# Fitting a nanobody to the helices of a DUF3567 protein

A lysine stands out from one helix of our target, a DUF3567 domain-containing protein from Betaproteobacteria, offering a binder both a positive charge and a long hydrocarbon stem. Our binder is a nanobody. Every structure and binding outcome here is a computational estimate, and none has been measured.

The target sequence: MRTIFNSDNYCVVLFPETPQGPAYEIMDKQGRREVFVDGDLAQAFKHKVSALMAEQPGEDEIDQFLAQFDGIMQTKLVFH

The starting nanobody: QVQLQESGGGLVQAGGSLRLSCAVSGISVSTNDMYWYRQAPGKQRELVAIILSSGQINYADSAKGRFTISRDNTKNTVYLQMDNLKPEDTAVYYCNADYDYREYWGQGTQVTVSS

Backbone model:
């Protein structure tokens, strides 16, 4: 696994070789929530992130993107 | 050349329904992931619904149970059926897709829900 983005607000961890293909864990630090994304939705997330990164976004722009996507994939978790 | 064009917005009373359309050219809605976003005045744009190329669908909490995303592959068009509309649904609605590491956006269609 590898951390691919880490800000005061979000952390994204890539799991490249799961049995269902690549997966992501998106941690909302301020909301104390975590979303696990796999399967076809992980592929969509990867494509969205790739398109965003091609525009060389700042940290705030990445945080806003994650906030939009986080609302779609809701699972309540506690930070350790 | 990829183009997205939204239509179907308008003024509707609370509790009413609208169906938005996104006509797509340059890419196929059957082989690409398609998204609906909305943006109210003075607010951040928010993701409302996803239909993946596989057919998998996801909704934001604000849309679940009221909105339905679908597509028609023969017309290369994506739809957003919006039922039980509320004043807080008032926004410009945008169709969006990613293709070849680029984002494509429509011009948006205004939806206004009166109380």
């Amino acid at each position: 696994m590898r951390t691919i983005f880490n800000s005061d607000n979000y952390c994204v961890v890539l799991f490249p070789e799961t049995p269902q293909g690549p997966a992501y864990e998106i941690m909302d630090k301020q909301g104390r929530r975590e979303v696990f994304v796999d399967g076809d939705l992980a592929q969509a997330f990867k494509h969205k992130v790739s398109a965003l990164m091609a525009e060389q976004p700042g940290e705030d722009e990445i945080d806003q993107f994650l906030a939009q996507f986080d609302g779609i994939m809701q699972t309540k978790l506690v930070f350790h | 050349q990829v183009q997205l064009q939204e239509s179907g917005g308008g003024l509707v009373q609370a509790g009413g329904s609208l169906r938005l359309s996104c006509a797509v050219s340059g890419i196929s809605v059957s082989t690409n992931d398609m998204y609906w976003y909305r943006q109210a005045p003075g607010k951040q744009r928010e993701l409302v619904a996803i239909i993946l190329s596989s057919g998998q669908i996801n909704y934001a909490d604000s849309a679940k149970g009221r909105f339905t995303i679908s597509r028609d592959n023969t017309k290369n068009t994506v739809y957003l059926q919006m039922d039980n509309l509320k004043p807080e649904d008032t926004a410009v609605y945008y169709c969006n897709a990613d293709y070849d590491y680029r984002e494509y956006w429509g011009q948006g269609t205004q939806v206004t829900v009166s109380s």

Residues are numbered sequentially along each chain, without an antibody numbering scheme. The lysine is the target's Lys48, and the site also includes a hydrophobic patch of Leu41, Phe69 and Ile72. Substitutions are always in the nanobody. Each trial is compared with the working design, the best so far, which at first is the starting sequence.

## CDR2 and the tip of CDR3

The nanobody's Leu52 rests against the target's Asp40 and Leu41, and its Tyr101 against Ser50. Does a variant with Leu52→Phe and Tyr101→Trp lose or gain affinity? It is predicted to lose affinity, and the starting design stays. No reliable binding arrangement emerges. Both new side chains are larger, so crowding is plausible, though either could be responsible.

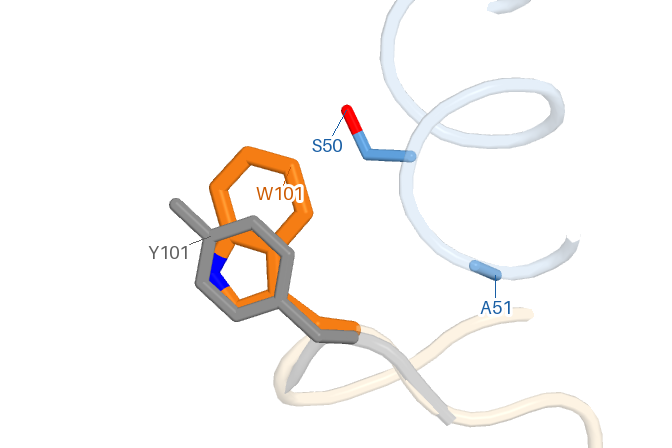
Tyr101→Trp, overlaid on the earlier pose near Ser50 and Ala51, with the old side chain gray, the new one orange and target residues blue. Throughout, dashed lines are the polar contacts of just the one model drawn; the text counts only contacts that most of the models share.

Ile50 in CDR2 leans on the target's Ile72. How does Ile50→Tyr change binding? It erodes predicted binding and is dropped. The complex becomes uncertain, perhaps because a long ring with a polar tip fits poorly where a compact aliphatic group sat.

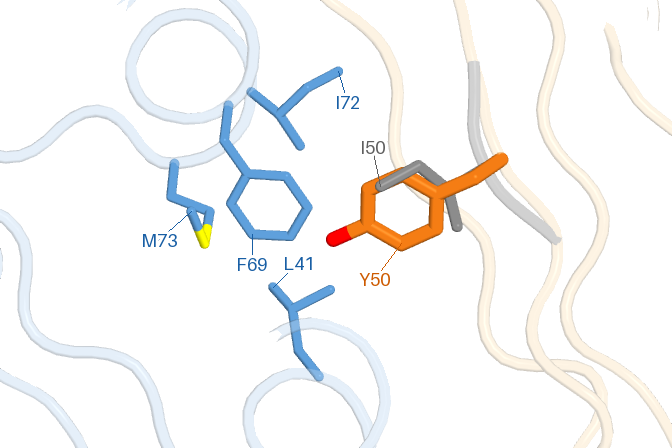
Ile50→Tyr, overlaid on the earlier pose near Leu41, Phe69, Ile72 and Met73.

## Around Lys48

In CDR3, Asn96 hydrogen-bonds to the target's Lys48 and Glu103 forms a salt bridge with it. How is binding affected by Asn96→Trp with Glu103→Tyr? Negatively, the prediction says, so neither is kept. The variant has no dependable placement. Aromatic bulk may be hard to accommodate among the lysine's polar partners.

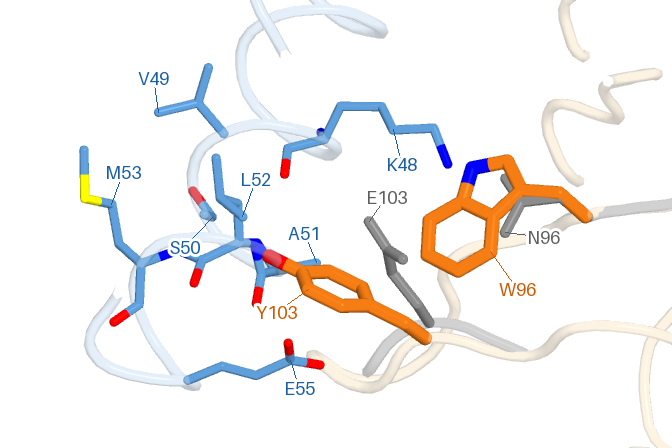
Asn96→Trp and Glu103→Tyr, overlaid on the earlier pose around Lys48, Ala51 and Glu55.

Tyr35 in CDR1 lies against that same lysine, which Asn96 hydrogen-bonds. After Tyr35→Asp and Asn96→Trp, does the nanobody bind more or less avidly? Less avidly, going by the model, and the pair is discarded. The binding mode is again unclear. An acid near lysine sounds attractive, but this variant gives up both a ring's packing surface and a small hydrogen-bonding partner.

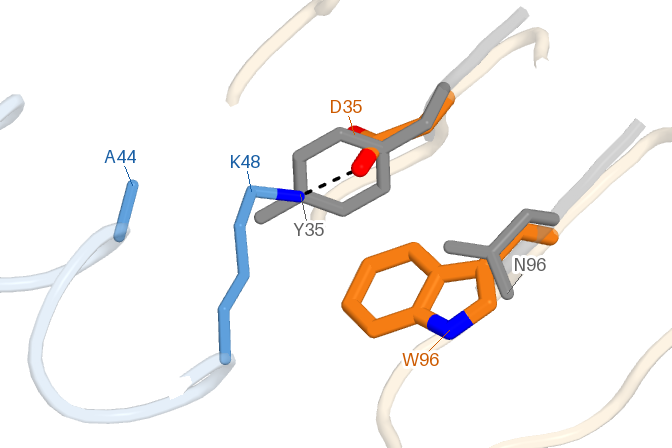
Tyr35→Asp and Asn96→Trp beside Ala44 and Lys48.

## CDR2 and the Asp40 edge

Ser53 in CDR2 has no consistent contact with the target. If we make Ser53→Lys, do we lose affinity? No, we are predicted to gain it, and Lys53 joins the working design. The lysine finds no lasting partner either, so contacts don't explain the gain. An effect on loop shape or overall charge is possible.

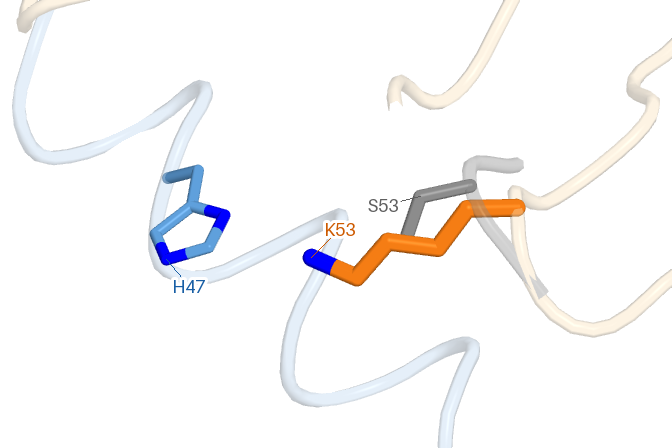
Ser53→Lys, shown with the target's His47.

Next door, Ser54 hydrogen-bonds to the target's Asp40, while Tyr59 just grazes Ile72. Is Ser54→Asp with Tyr59→Trp an upgrade or a downgrade? A large predicted downgrade, which we leave behind. With no trustworthy complex to inspect, we can't tell whether the short acid or the larger ring is responsible.

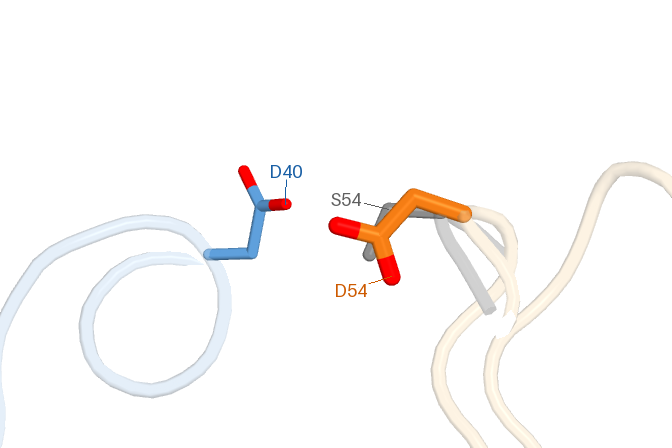
Ser54→Asp, overlaid on the earlier pose beside Asp40.

Leu52 meets the target's Asp40 and Leu41, and Asp98 in CDR3 both presses against Lys48 and pairs with its charge. Does Leu52→Trp with Asp98→Phe lose or gain affinity? It loses a great deal of computed affinity and is rejected. No convincing pose is found. Phenylalanine cannot form a salt bridge and tryptophan may overfill the leucine's space, so both are suspects.

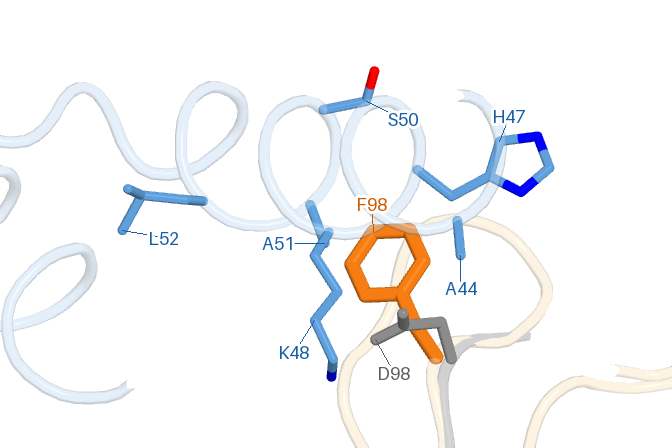
Asp98→Phe, overlaid on the earlier pose near His47, Lys48 and Ala51.

## The lysine's helix and the patch beside it

Tyr35 sits against the target's Lys48, and Arg102 in CDR3 only brushes Ala51. What do Tyr35→His and Arg102→His do to binding? They erode it severely in the prediction, and neither stays. The nanobody no longer docks with any certainty. Histidine's smaller, more polar ring may cover the lysine's stem poorly, although the arginine's loss could matter too.

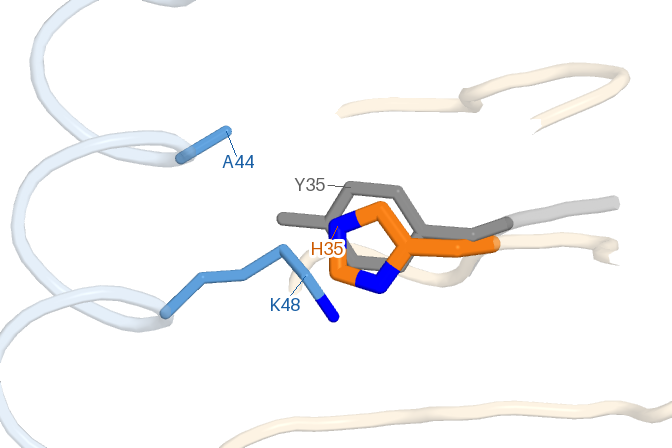
Tyr35→His beside Ala44 and Lys48.

Asn96 hydrogen-bonds to the target's Lys48, and Tyr101 covers Ser50. How is binding affected by Asn96→Asp with Tyr101→Asn? Negatively, as modelled, so the working design stands. Asp96 does form a salt bridge with Lys48, but Asn101 only skims Ser50 and Ala51. The lost aromatic surface may outweigh the new charge pair.

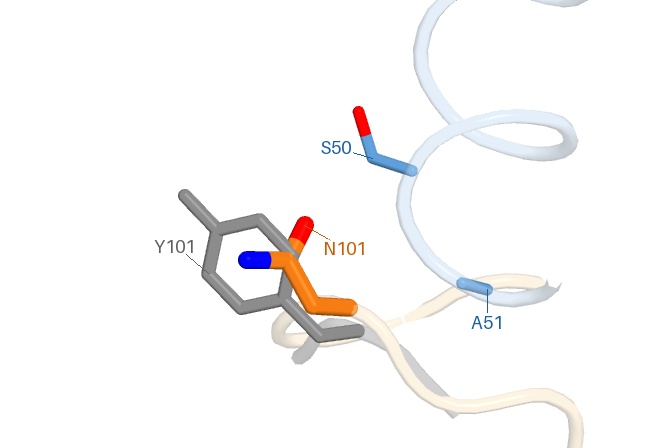
Tyr101→Asn near Ser50 and Ala51.

In the current model, Ile50 lightly touches the target's Leu41, as Arg102 does Ala51. After Ile50→Val and Arg102→Val, is binding more or less avid? Less avid, the calculation suggests, and both are set aside. Val50 settles against Ile72, while Val102 remains marginal. Elsewhere, the nanobody's Arg45 gains a backbone hydrogen bond to Gln68, and its Glu103 loses the salt bridge to Lys48. These mixed changes offer no clear explanation.

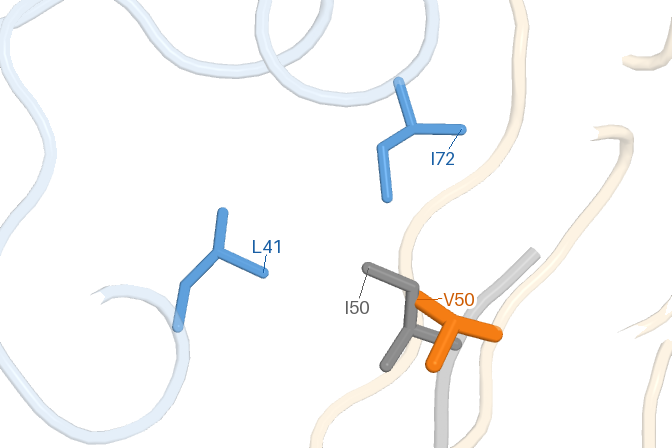
Ile50→Val near Leu41 and Ile72.

Tyr35 lies along the target's Lys48, and Tyr59 is at the fringe of Ile72. If we make Tyr35→Asp and Tyr59→Phe, do we lose affinity? Yes, predicted affinity falls steeply, and the variant is dropped. Its placement is unresolved. Phe59 merely removes a hydroxyl, so trading the ring at 35 for a short acid is the likelier cause.

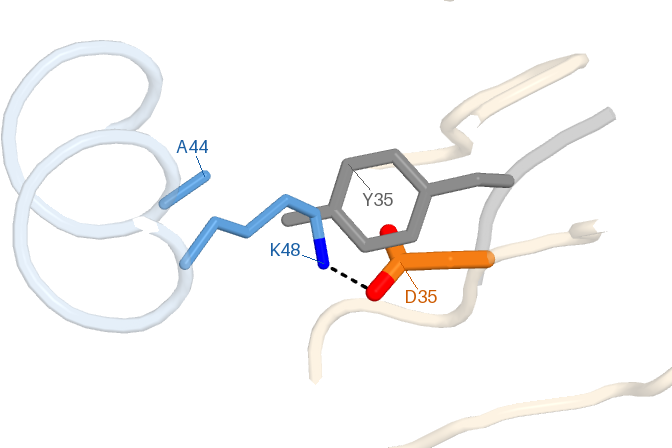
Tyr35→Asp, with Ala44 and Lys48 drawn.

Tyr35 has the target's Lys48 as its packing partner, while Gln56 in CDR2 makes glancing contact with Asp40 and Leu41. Is Tyr35→Trp with Gln56→Leu an upgrade or a downgrade? A predicted upgrade, and both enter the working design. Trp35 keeps Lys48 and also reaches Ala44 and Phe69, while Leu56 only brushes Asp40. The nanobody's Arg45 gains a hydrogen bond to Gln68, and its Asn58 closes onto Leu41. The broad indole spanning neighbouring helices is an appealing explanation, though this trial doesn't isolate it.

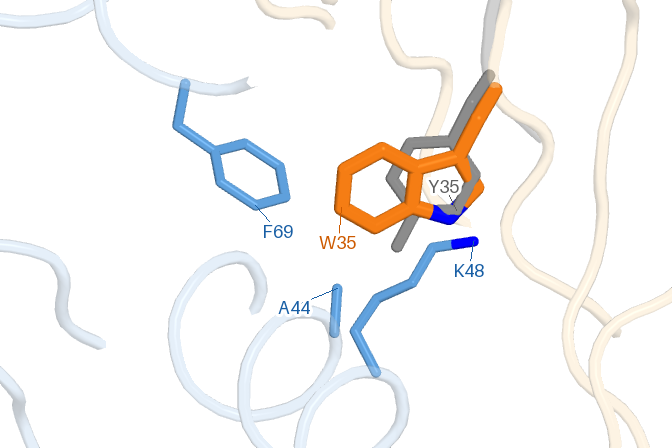
Tyr35→Trp among Ala44, Lys48 and Phe69.

Trp35 now spans the target's Ala44, Lys48 and Phe69, and Asn58 in CDR2 sits against Leu41. Does Trp35→Tyr with Asn58→Tyr lose or gain affinity? It is expected to lose heavily, so we keep neither. Tyr35 retains only Lys48. Tyr58 reaches Leu41 and Ile72, and Asp98 picks up Ala51, but the framework loses Arg45's hydrogen bond to Gln68 and the contacts of Ala60 and Asp61 with Gly71. The smaller ring at 35, the bulkier one at 58, or both may unseat it.

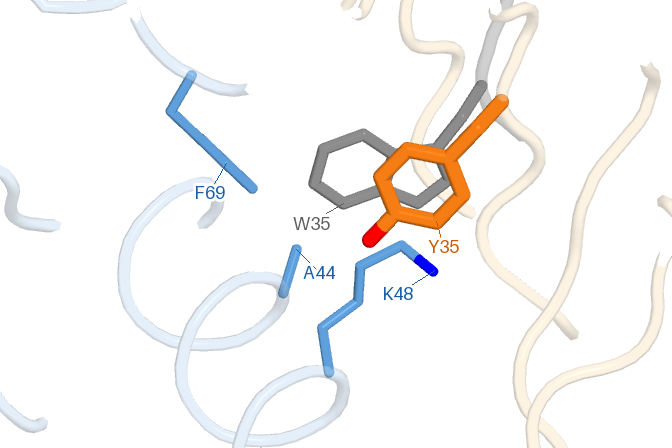
Trp35→Tyr beside Ala44, Lys48 and Phe69.

## CDR3, CDR1 and the helices they face

Arg102 grazes the target's Ala51, and Glu103 is salt-bridged to Lys48. How do Arg102→Asn and Glu103→Gln change binding? They erode modelled binding sharply and are not adopted. Asn102 stays peripheral, while Gln103 turns to Ala51 and hydrogen-bonds to Glu55. The whole nanobody shifts. Its Trp35 gains Phe65 and its Leu47 gains Ile72, but Tyr37 and Leu47 lose contacts with Gln68, and Arg45's bond there becomes a backbone one. That reseating may be the real cost.

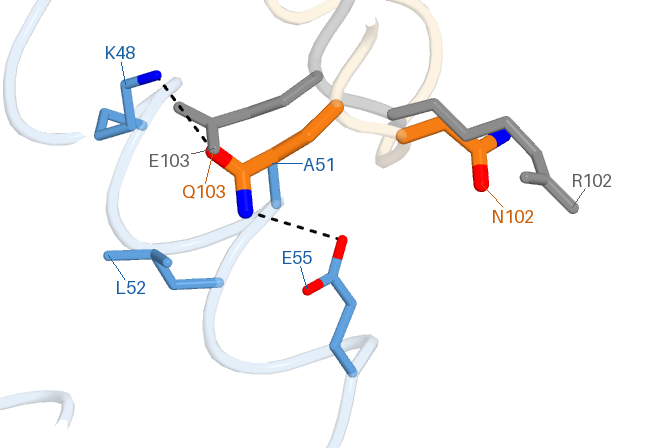
Arg102→Asn and Glu103→Gln near Lys48, Ala51, Leu52 and Glu55.

Asp33 in CDR1 skims the target's Ala44 and Lys48's neighbour His47, while Leu52 nestles against Asp40 and Leu41. How is binding affected by Asp33→Tyr with Leu52→Ile? Very negatively, by prediction, and the working design is unchanged. There is no credible complex to examine. The added ring could crowd the helix, or isoleucine's earlier branch point could spoil the leucine's fit.

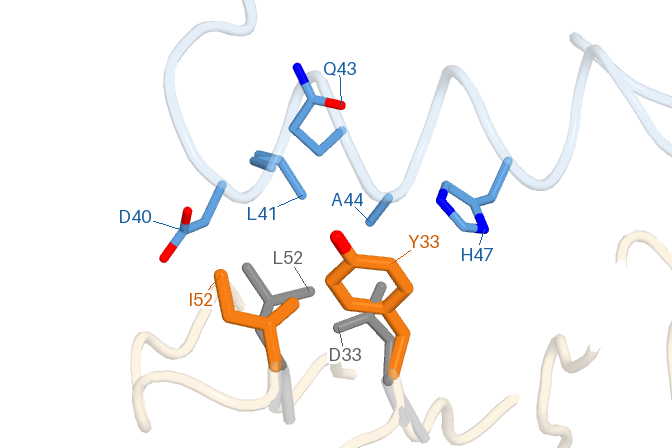
Asp33→Tyr and Leu52→Ile near Asp40, Leu41, Ala44 and His47.

Trp35 covers the target's Ala44, Lys48 and Phe69. After Trp35→Glu alone, does the nanobody bind more or less avidly? Far less avidly, the model indicates, so tryptophan stays. The variant finds no well-defined pose. This single change suggests that position 35 needs broad hydrophobic surface, and that a charge complementary to the lysine cannot replace it.

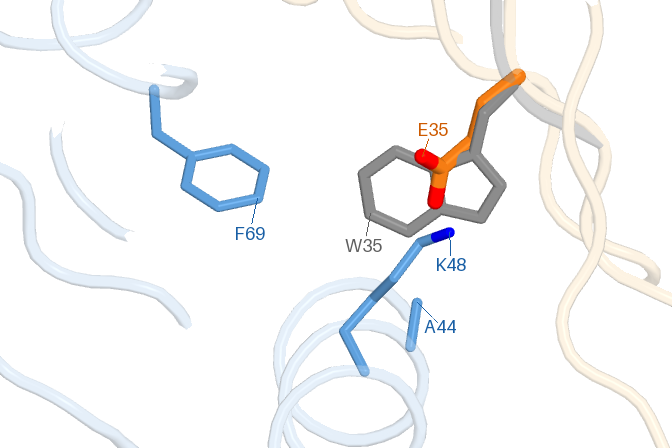
Trp35→Glu, overlaid on the earlier pose among Ala44, Lys48 and Phe69.

## The rim, from Asp40 to Ala51

Ser54 hydrogen-bonds to the target's Asp40, and Asn58 rests on Leu41. If we make Ser54→Glu and Asn58→Leu, do we lose affinity? No, the computed affinity rises, and both pass into the working design. Leu58 touches Leu41 and Ile72, a natural match for an aliphatic side chain. Glu54 lies against Asp40, bringing like charges close. The leucine may pay for that repulsion, but neither substitution is tested alone.

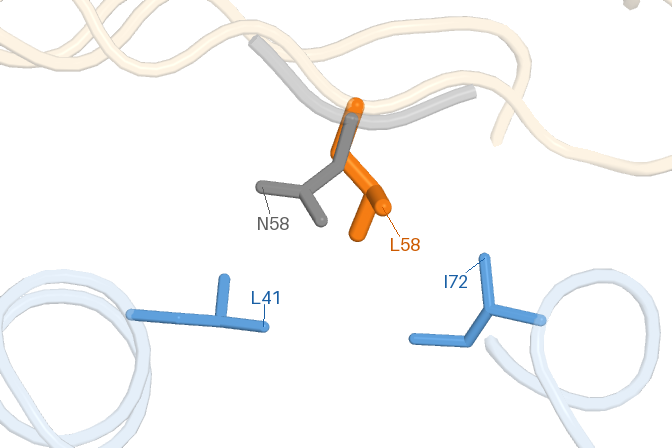
Asn58→Leu beside Leu41 and Ile72.

Glu103 forms a salt bridge with the target's Lys48. Is Glu103→Thr an upgrade or a downgrade? Neither: it is a sideways move in predicted binding, and Glu103 is retained. Thr103 makes only faint contact with Lys48 and Ala51, while the nanobody's Tyr37 moves against the lysine. This salt bridge appears dispensable, perhaps because the lysine has other partners, so its loss alone is unlikely to explain the earlier setbacks.

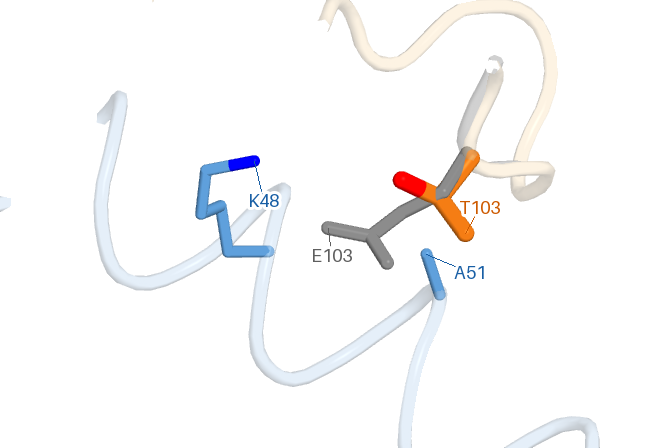
Glu103→Thr near Lys48 and Ala51.

## The complete interface

The best design carries Tyr35→Trp, Ser53→Lys, Ser54→Glu, Gln56→Leu and Asn58→Leu. It is predicted to bind far better than the starting nanobody, with a confidently modelled interface.

Its sequence: QVQLQESGGGLVQAGGSLRLSCAVSGISVSTNDMWWYRQAPGKQRELVAIILKEGLILYADSAKGRFTISRDNTKNTVYLQMDNLKPEDTAVYYCNADYDYREYWGQGTQVTVSS

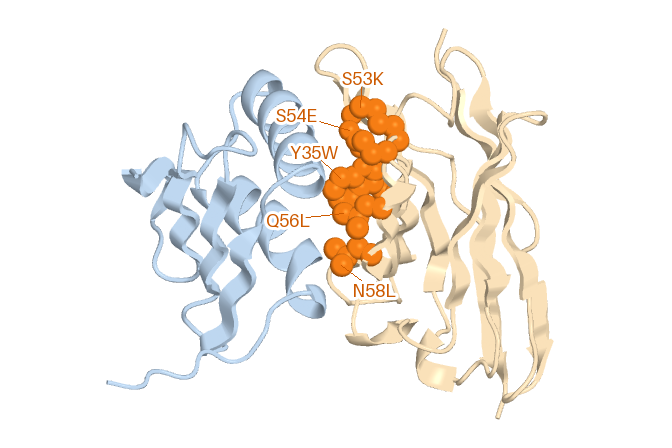
The final complex, with the target pale blue, the nanobody pale orange and side chains that differ from the start as orange spheres.

So what does this target want? The predictions favor a large aromatic at nanobody position 35, with tryptophan spanning the target's Ala44, Lys48 and Phe69. They favor keeping Asn96 and Asp98 as polar partners for Lys48, and Tyr101 against Ser50, although these are only varied in pairs. Position 103 can manage without its charge.

On the other side, the favored design has Ile50, along with leucines at 52 and 58 that meet the target's Asp40, Leu41 and Ile72. Its framework matters to the modelled fit as well: Tyr37, Gln44, Arg45, Leu47, Ala60 and Asp61 hold the target's stretch from Gln64 to Gly71. Lys53 helps the prediction for reasons the contacts don't reveal, while Glu54 and Leu56 have no demonstrated benefit of their own.

The predictions argue most directly against glutamate at 35 and tyrosine at 50. Paired substitutions also caution against aspartate or histidine at 35, aromatic bulk at 52, 96 or 98, and replacing Arg102. Above all, they favor covering the lysine's stem and the neighbouring hydrophobic patch over surrounding its charge with more acids.